A helix that ends in a glycine-rich loop and runs on into a strand poses an awkward chemical problem: a binder must satisfy exposed polar backbone while also covering greasy side chains. That is the site here, on a putative ATP-dependent zinc protease domain-containing protein from Candidatus Woesearchaeota, and the binder is a nanobody.

The target sequence, possibly a single domain: MQIFNNFPTLYDKKRADIMKHTVIGLVENVKICRRTYKARIDTGAKRCSIDKTIARKLGLGPIIKTAKVKSVHGESERPVVKTTVTIKNRTFNATFNLADRKEMSYPVLIGRNVLKHGFLIDTMKQ

The starting nanobody: QVQLVESGGGLVQPGRSLRLSCAASGYNFEALYFAWYRQAPGKQRELVASITNIGNIYYADSVKGRFTISRDNGKNTVYLQMNSLKPEDTAVYYCNVDFQDYWGQGTQVTVSS

Predicted starting complex, target first:
């Protein structure tokens, strides 16, 4: 057995694949229109979301469509805008629904439309 | 709260123009987002055009180049200039502000020979 062999093992290949991903926590700072916000990282959400009052202050838009969002209170339609978002020095042009998030822990939510681009979530990071 | 009144609809021949108006009353008109939607019989309401508080504009593909949304903060009014009208533009047109779930009666536009 070559315990010191020069060929990559399956373990080595898995390490290389992980190193190609950006590791993030459950909450991250994100930049939108040169402003920084705390964002919840949410694999259960299809699309990012941002507080509508913040969207207005930043001048986000225009509204390009309305999307249905299901909740425990039924379906609602939320307007959708497109904007750039930066997380861990990576920048994405992504869609955000606009919602009333003033009672939520964080004004921004990052969903799968961004997370699908090479992120791994470490639940021990804050 | 902002109250909206749509006007300017009517019956016109194909190829003609109409200008819709959406008069708003209430506070802080300049900070508000506006959109025009339309709903044809038997169809879902669709977004036609939108304009942000800083003037960024979206048009649906079906109306690009023919329709123009604008706002006049001095008159608290949003407009939809509709040129080169087609029979498929026939619908009730609704103005909406700042993502409200409220919908008025709208204004009927009918394009027919």
């Amino acid at each position: 057995m070559q315990i010191f062999n020069n060929f990559p093992t399956l373990y080595d290949k898995k390490r290389a694949d992980i190193m190609k991903h950006t590791v993030i926590g459950l909450v991250e700072n994100v930049k939108i229109c040169r402003r920084t916000y705390k964002a919840r990282i949410d694999t259960g959400a299809k699309r990012c979301s941002i507080d509508k009052t913040i969207a207005r202050k930043l001048g986000l838009g225009p509204i390009i469509k309305t999307a249905k969002v299901k909740s425990v209170h039924g379906e609602s339609e939320r307007p959708v805008v497109k904007t750039t978002v930066t997380i861990k020095n990576r920048t994405f042009n992504a869609t955000f629904n606009l919602a009333d998030r003033k009672e939520m822990s964080y004004p921004v939510l990052i969903g799968r439309n961004v997370l699908k681009h090479g992120f791994l979530i470490d639940t021990m990071k804050q | 709260q902002v109250q909206l009144v749509e006007s300017g609809g009517g019956l016109v021949q194909p190829g003609r123009s109409l200008r819709l108006s959406c008069a708003a009353s209430g506070y802080n008109f300049e900070a508000l987002y506006f959109a025009w939607y339309r709903q044809a019989p038997g169809k879902q309401r669709e977004l036609v055009a939108s304009i942000t508080n800083i003037g960024n504009i979206y048009y649906a593909d079906s109306v690009k180049g023919r329709f123009t949304i604008s706002r006049d903060n001095g008159k608290n009014t949003v407009y939809l200039q509709m040129n080169s009208l087609k029979p498929e533009d026939t619908a009730v047109y609704y103005c909406n502000v700042d993502f409200q779930d409220y919908w008025g009666q709208g204004t009927q536009v009918t394009v027919s020979s």

Every structure and outcome here is a computational prediction, and none is a laboratory measurement. Numbering runs sequentially along each chain, not by an antibody scheme. Each trial alters the best design so far, the incumbent, and is compared with it.

What happens on changing the binder's asparagine 53 to serine and tyrosine 58 to lysine? In CDR2, Asn53 hydrogen-bonds to the backbone of target Arg56, while Tyr58 lies against target Pro62, Ile63 and Ile64. The variant is a poorer predicted binder and is dropped. It cannot be placed reliably, so contacts offer no explanation.

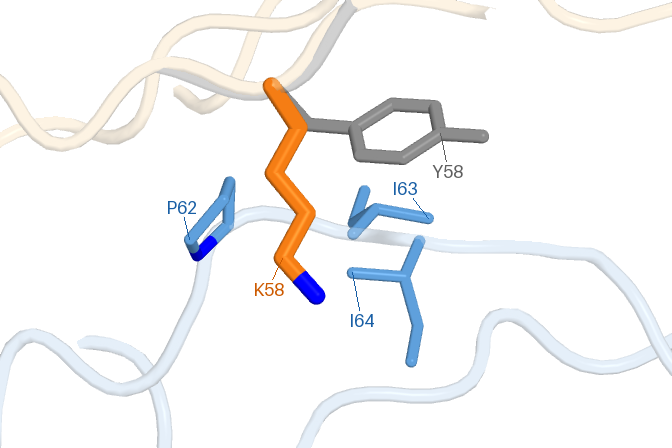
Tyrosine 58 to lysine, laid onto the earlier pose, with the old side chain gray, the new one orange, and target Pro62, Ile63 and Ile64 blue. Throughout, dashed lines are the polar contacts of just the one model drawn; some don't hold up in repeat predictions, and the text doesn't count them.

How does asparagine 56 to arginine fare? This CDR2 asparagine rests against target Pro62. The predicted effect is positive, and the change is kept. Binder Arg56 contacts target Gly61 and Pro62 and hydrogen-bonds to the Gly59 backbone. A long side chain rich in hydrogen-bond donors probably suits the loop's exposed carbonyls.

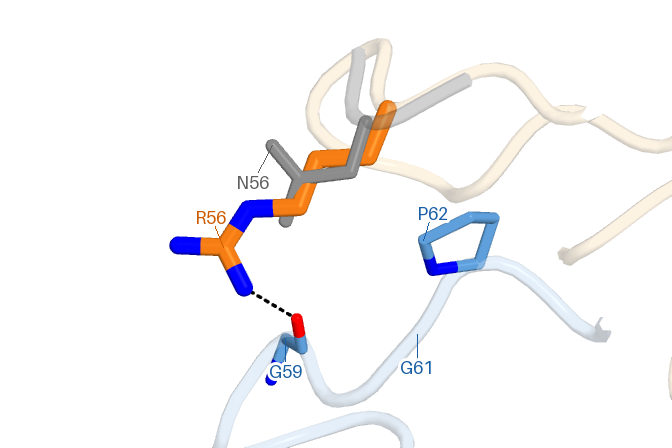
Asparagine 56 to arginine, beside target Gly59, Gly61 and Pro62.

What about serine 50 to threonine with tyrosine 58 to tryptophan? In the incumbent's CDR2, Ser50 bonds to the backbone of target Ile63, while Tyr58 covers target Pro62 through Ile64 and bonds to the Ile64 backbone. The result is a far better predicted binder and becomes the incumbent. Thr50 keeps its bond and adds packing against Ile63, while Trp58 covers the same stretch without tyrosine's bond.

Elsewhere, binder Arg56 gains a bond to the target's Gly61 backbone and binder Phe99 reaches Thr66. Binder Tyr33 loses its bond to target Ala55, and framework Tyr37 and Leu47 lose touch with Thr66 and Ile63 respectively. Fuller nonpolar coverage may explain the gain, but neither change can be credited alone.

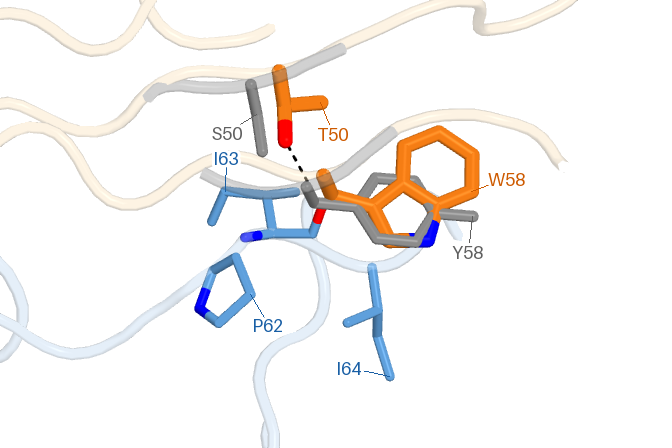
Serine 50 to threonine and tyrosine 58 to tryptophan, with target Pro62, Ile63 and Ile64.

What follows from asparagine 53 to glycine with tryptophan 58 to tyrosine? Asn53 holds the backbone of target Arg56, and Trp58 spans target Pro62 through Ile64. The predicted effect is strongly negative, and no dependable pose emerges. A looser CDR2 and a smaller ring could both contribute.

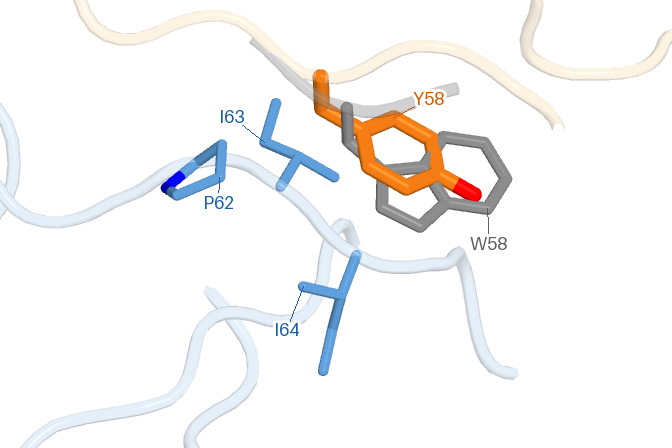
Tryptophan 58 to tyrosine, near target Pro62, Ile63 and Ile64.

And if tryptophan 58 to tyrosine comes with arginine 56 to asparagine? The tryptophan covers target Pro62 through Ile64, and the arginine bonds to the backbone at target Gly59 and Gly61. This is a much poorer predicted binder. Asn56 still touches the loop but makes neither bond, and Tyr58 misses Pro62. Either loss might be responsible.

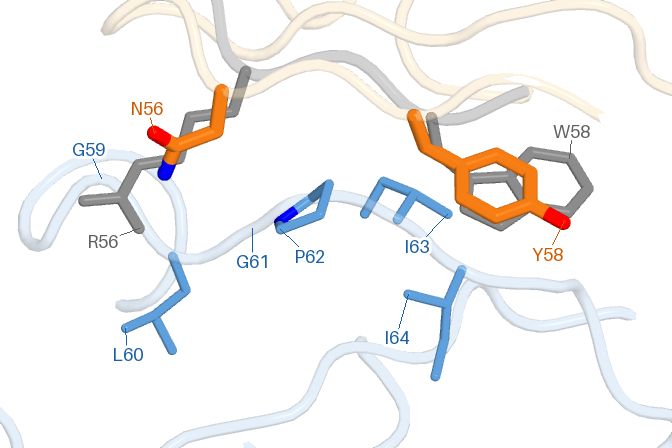
Arginine 56 to asparagine and tryptophan 58 to tyrosine, along target Gly59 through Ile64.

What does isoleucine 57 to threonine do? This CDR2 residue only grazes target Pro62. The predicted effect is about neutral, so the incumbent stays. Threonine is just as peripheral, which probably explains the tolerance.

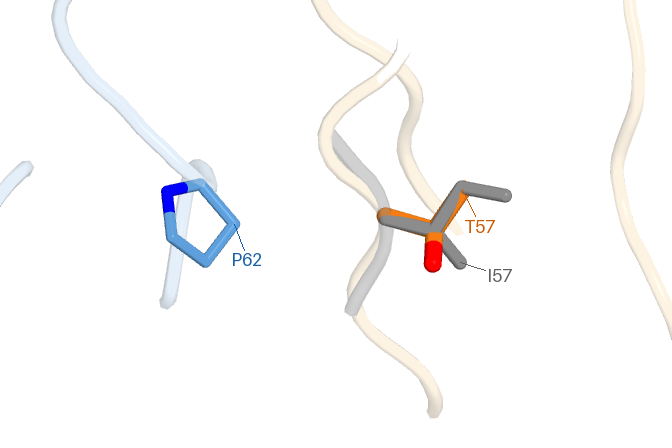
Isoleucine 57 to threonine, with target Pro62.

How do isoleucine 57 to leucine and phenylalanine 99 to tyrosine fare together? Ile57 skims target Pro62, while Phe99, in CDR3, sits against target Ile63, Thr66 and Pro79. They give a far poorer predicted binder whose placement is uncertain. One possibility is that the added hydroxyl suits this largely nonpolar patch badly.

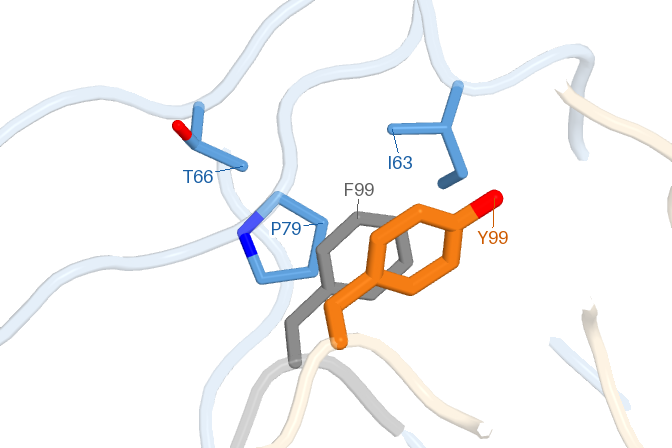
Phenylalanine 99 to tyrosine, with target Ile63, Thr66 and Pro79.

What of phenylalanine 99 to leucine alone? The ring being replaced meets target Ile63, Thr66 and Pro79. The predicted effect is sharply negative. Leucine retains Ile63 and Pro79 but misses Thr66, suggesting that greasiness is not enough and that the ring's size and flat shape matter.

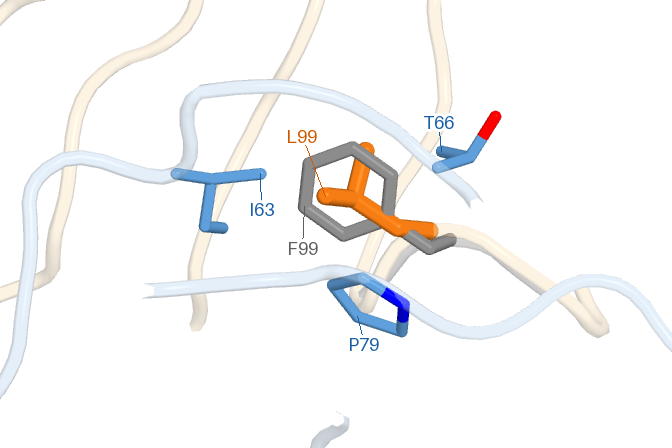
Phenylalanine 99 to leucine, with target Ile63, Thr66 and Pro79.

What if isoleucine 57 to valine accompanies phenylalanine 99 to tyrosine? Ile57 is at the fringe of target Pro62, and Phe99 contacts target Ile63, Thr66 and Pro79. The pair makes a much poorer predicted binder. Both new residues keep the old partners, so contacts do not explain it. Since position 57 tolerates threonine, suspicion falls on the tyrosine hydroxyl, though it is not tested alone.

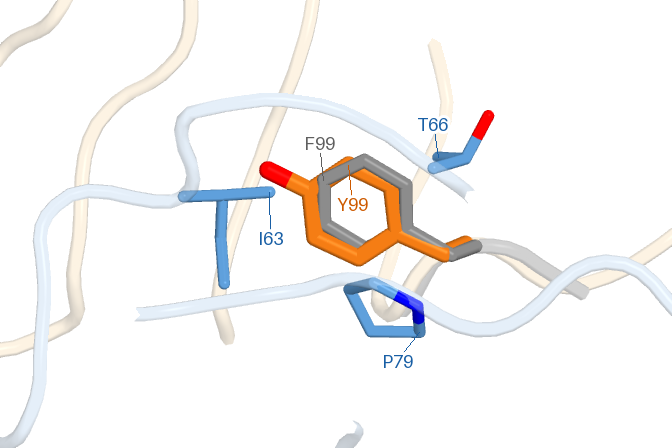
Phenylalanine 99 to tyrosine, beside target Ile63, Thr66 and Pro79.

How does the site respond to the binder change arginine 56 to glutamate? Arginine lies along target Gly61 and Pro62 and bonds to the Gly59 and Gly61 backbone. The predicted effect is strongly negative. Glutamate keeps the packing and a Gly61 bond but loses the Gly59 bond. Its carboxylate cannot donate to a carbonyl, and negative charge is probably unwelcome near the helix's C-terminal end.

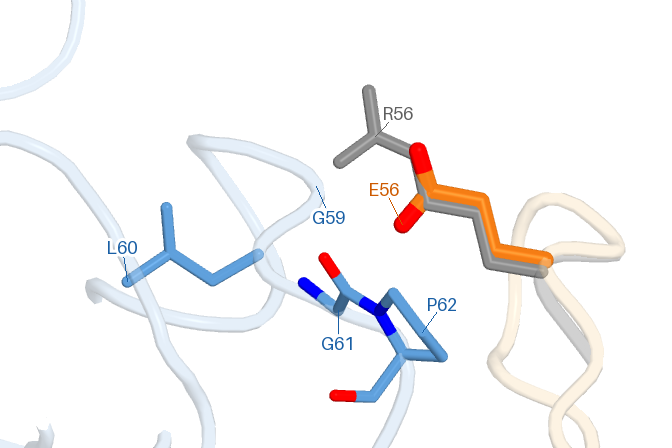
Arginine 56 to glutamate, with target Gly59 through Pro62.

What comes of arginine 56 to glutamine with aspartate 98 to asparagine? Binder Arg56 bonds to the target loop, and Asp98, in CDR3, forms a salt bridge with the target's own Arg56. A far poorer predicted binder results, without a trustworthy pose. Shorter reach at 56 and the missing charge at 98 are both plausible causes.

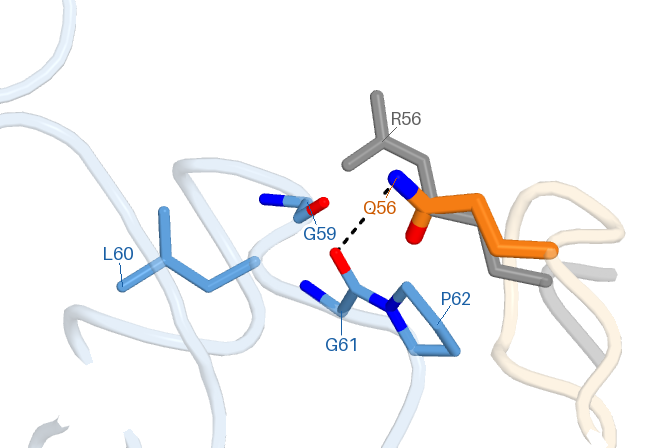
Arginine 56 to glutamine, with target Gly59 through Pro62.

What about asparagine 53 to glycine with phenylalanine 99 to histidine? Asn53 bonds to the backbone of target Arg56, and Phe99 covers target Ile63, Thr66 and Pro79. The predicted effect is heavily negative, and the model settles on no clear arrangement. A smaller, more polar ring may fit badly, but the glycine could also be at fault.

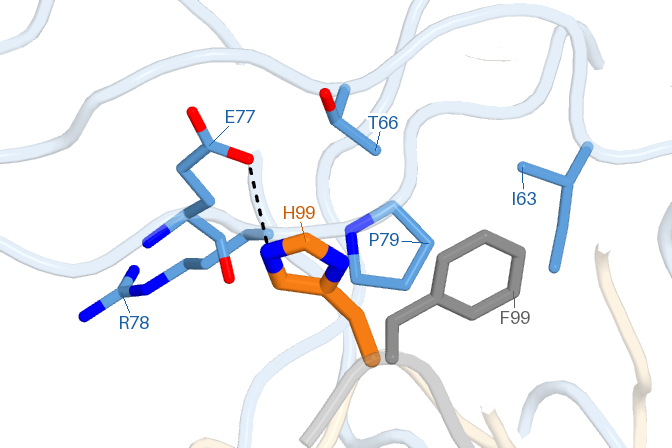
Phenylalanine 99 to histidine, with target Ile63, Thr66 and Glu77 through Pro79.

Where do threonine 52 to asparagine and isoleucine 54 to valine lead? In CDR2, Thr52 only brushes target Leu60 through Ile63, and Ile54 rests on target Gly59. This is a better predicted binder, and both changes carry forward. Asn52 bonds to the backbone of Gly59 and Leu60, Val54 stays against Gly59, and binder Arg56 gives up its Gly61 bond. The new amide bonds are the likely benefit, although the valine's share is unknown.

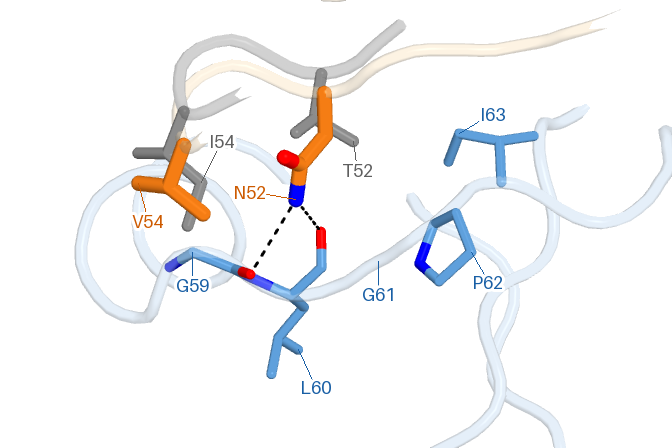
Threonine 52 to asparagine and isoleucine 54 to valine, along target Gly59 through Ile63.

What happens with tyrosine 33 to phenylalanine and phenylalanine 99 to leucine? Tyr33, in CDR1, touches target Arg56 and Ile63 and bonds to the Leu60 backbone, while Phe99 meets target Ile63, Thr66 and Pro79. The predicted effect is strongly negative. Phe33 loses the bond but adds packing with target Leu60 and Leu98. Leu99 leaves Ile63 and picks up target Glu77 and Arg78. Its earlier showing alone makes leucine the likelier cause.

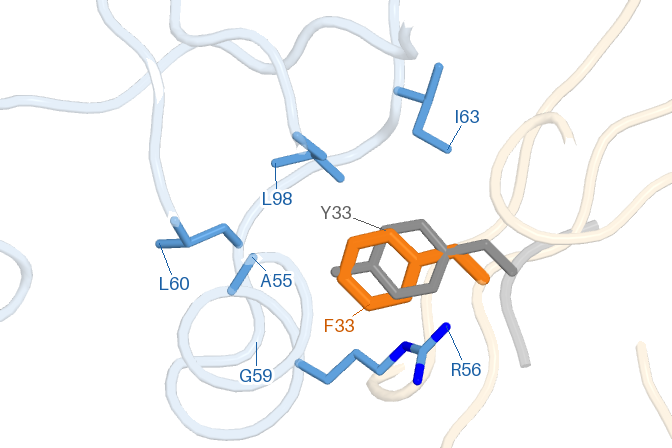
Tyrosine 33 to phenylalanine, among target residues including Arg56, Leu60, Ile63 and Leu98.

How does isoleucine 57 to threonine combine with phenylalanine 99 to leucine? Ile57 hardly reaches target Pro62, whereas Phe99 lies against target Ile63, Thr66 and Pro79. The variant is a much poorer predicted binder. Those contacts all persist, and binder Tyr33 adds packing with target Leu60, so no lost partner explains it. Leucine may simply fill the space less well than a ring.

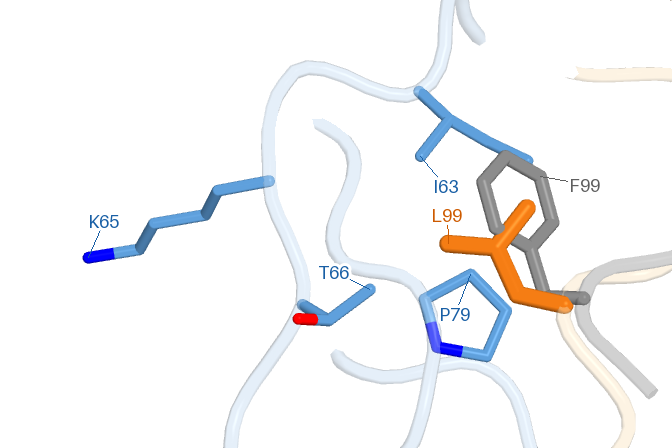
Phenylalanine 99 to leucine, with target Ile63, Lys65, Thr66 and Pro79.

And tyrosine 33 to phenylalanine with isoleucine 57 to threonine? Tyr33 contacts target Arg56 and Ile63 and the Leu60 backbone, and Ile57 grazes target Pro62. The predicted effect is roughly neutral, and neither change is kept. Phe33 loses the hydrogen bond and gains target Leu98, Thr57 stays marginal, and binder Asn53 adds packing with target Arg56. The hydroxyl at 33 appears dispensable, perhaps because packing compensates.

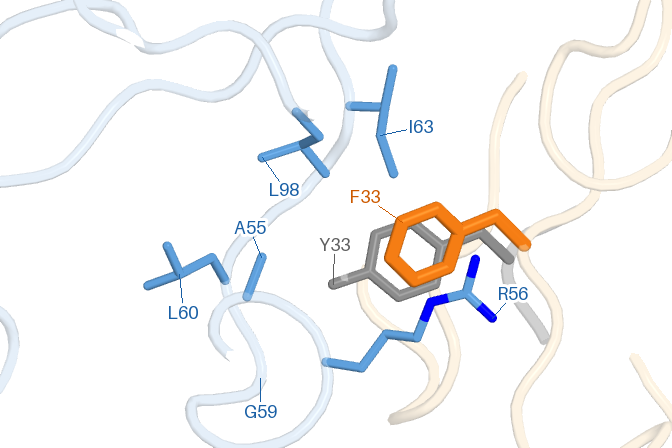
Tyrosine 33 to phenylalanine, near target residues including Arg56, Leu60, Ile63 and Leu98.

What results from asparagine 28 to threonine with phenylalanine 99 to leucine? Asn28, in CDR1, has no consistent target partner, while Phe99 has target Ile63, Thr66 and Pro79. This is a far poorer predicted binder, with its position on the target unresolved. The outcome matches every other Leu99 variant, which points to the lost ring.

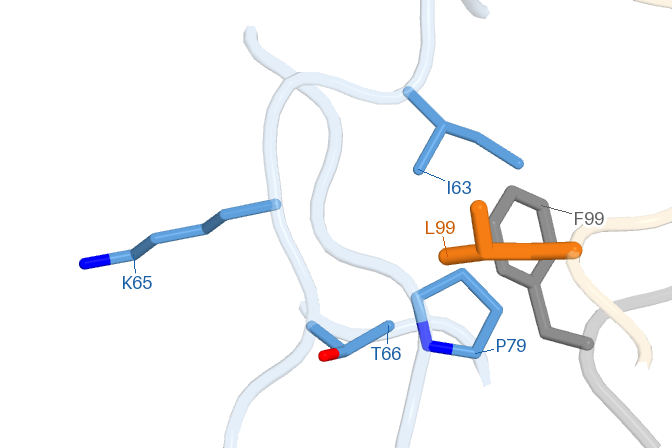
Phenylalanine 99 to leucine, beside target Ile63, Lys65, Thr66 and Pro79.

What does tryptophan 58 to methionine do? The indole lies across target Pro62, Ile63 and Ile64. The predicted effect is strongly negative. Methionine keeps Pro62 and Ile64 but misses Ile63, and binder Leu47 loses target Lys65. A narrow, flexible chain apparently cannot replace a broad, rigid face.

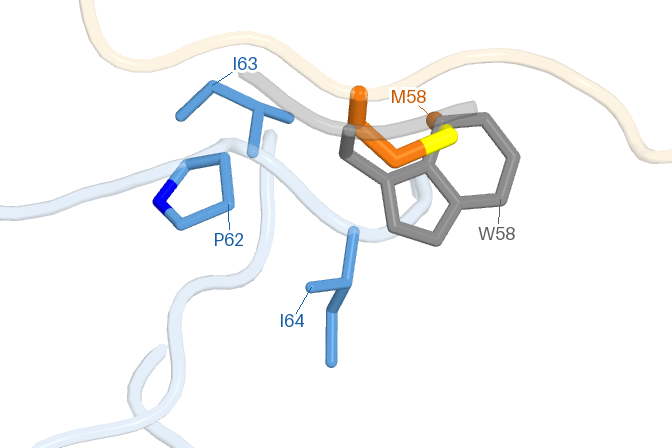
Tryptophan 58 to methionine, with target Pro62, Ile63 and Ile64.

The best design overall carries serine 50 to threonine, threonine 52 to asparagine, isoleucine 54 to valine, asparagine 56 to arginine and tyrosine 58 to tryptophan, all in CDR2. It is a far better predicted binder than the start, with moderate confidence in the modelled interface.

Its sequence: QVQLVESGGGLVQPGRSLRLSCAASGYNFEALYFAWYRQAPGKQRELVATINNVGRIWYADSVKGRFTISRDNGKNTVYLQMNSLKPEDTAVYYCNVDFQDYWGQGTQVTVSS

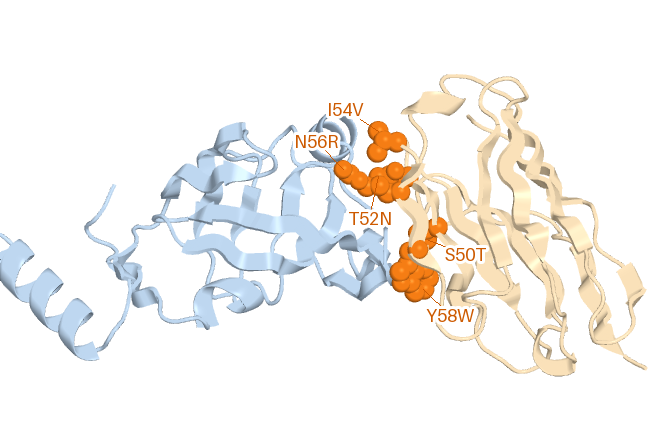
The whole final complex, with the target pale blue, the binder pale orange and side chains that differ from the start as orange spheres.

The predictions favor a binder that offers hydrogen bonds to the target's exposed backbone and broad rings to its nonpolar patches. On the binder, Thr50, Asn52, Asn53 and a long, positive Arg56 supply the backbone bonds. Trp58 covers target Pro62 through Ile64, and Phe99 fits against target Ile63, Thr66 and Pro79. Binder Asp98 pairs with target Arg56, though its value, like that of positions 50, 52, 53 and 54, is never isolated.

There appears to be room for either tyrosine or phenylalanine at binder position 33, and for threonine at 57. The predictions disfavor a short or acidic side chain at 56, methionine at 58 and leucine at 99. On the weaker evidence of paired changes, they also disfavor polar rings at 99 and trimming Asn53.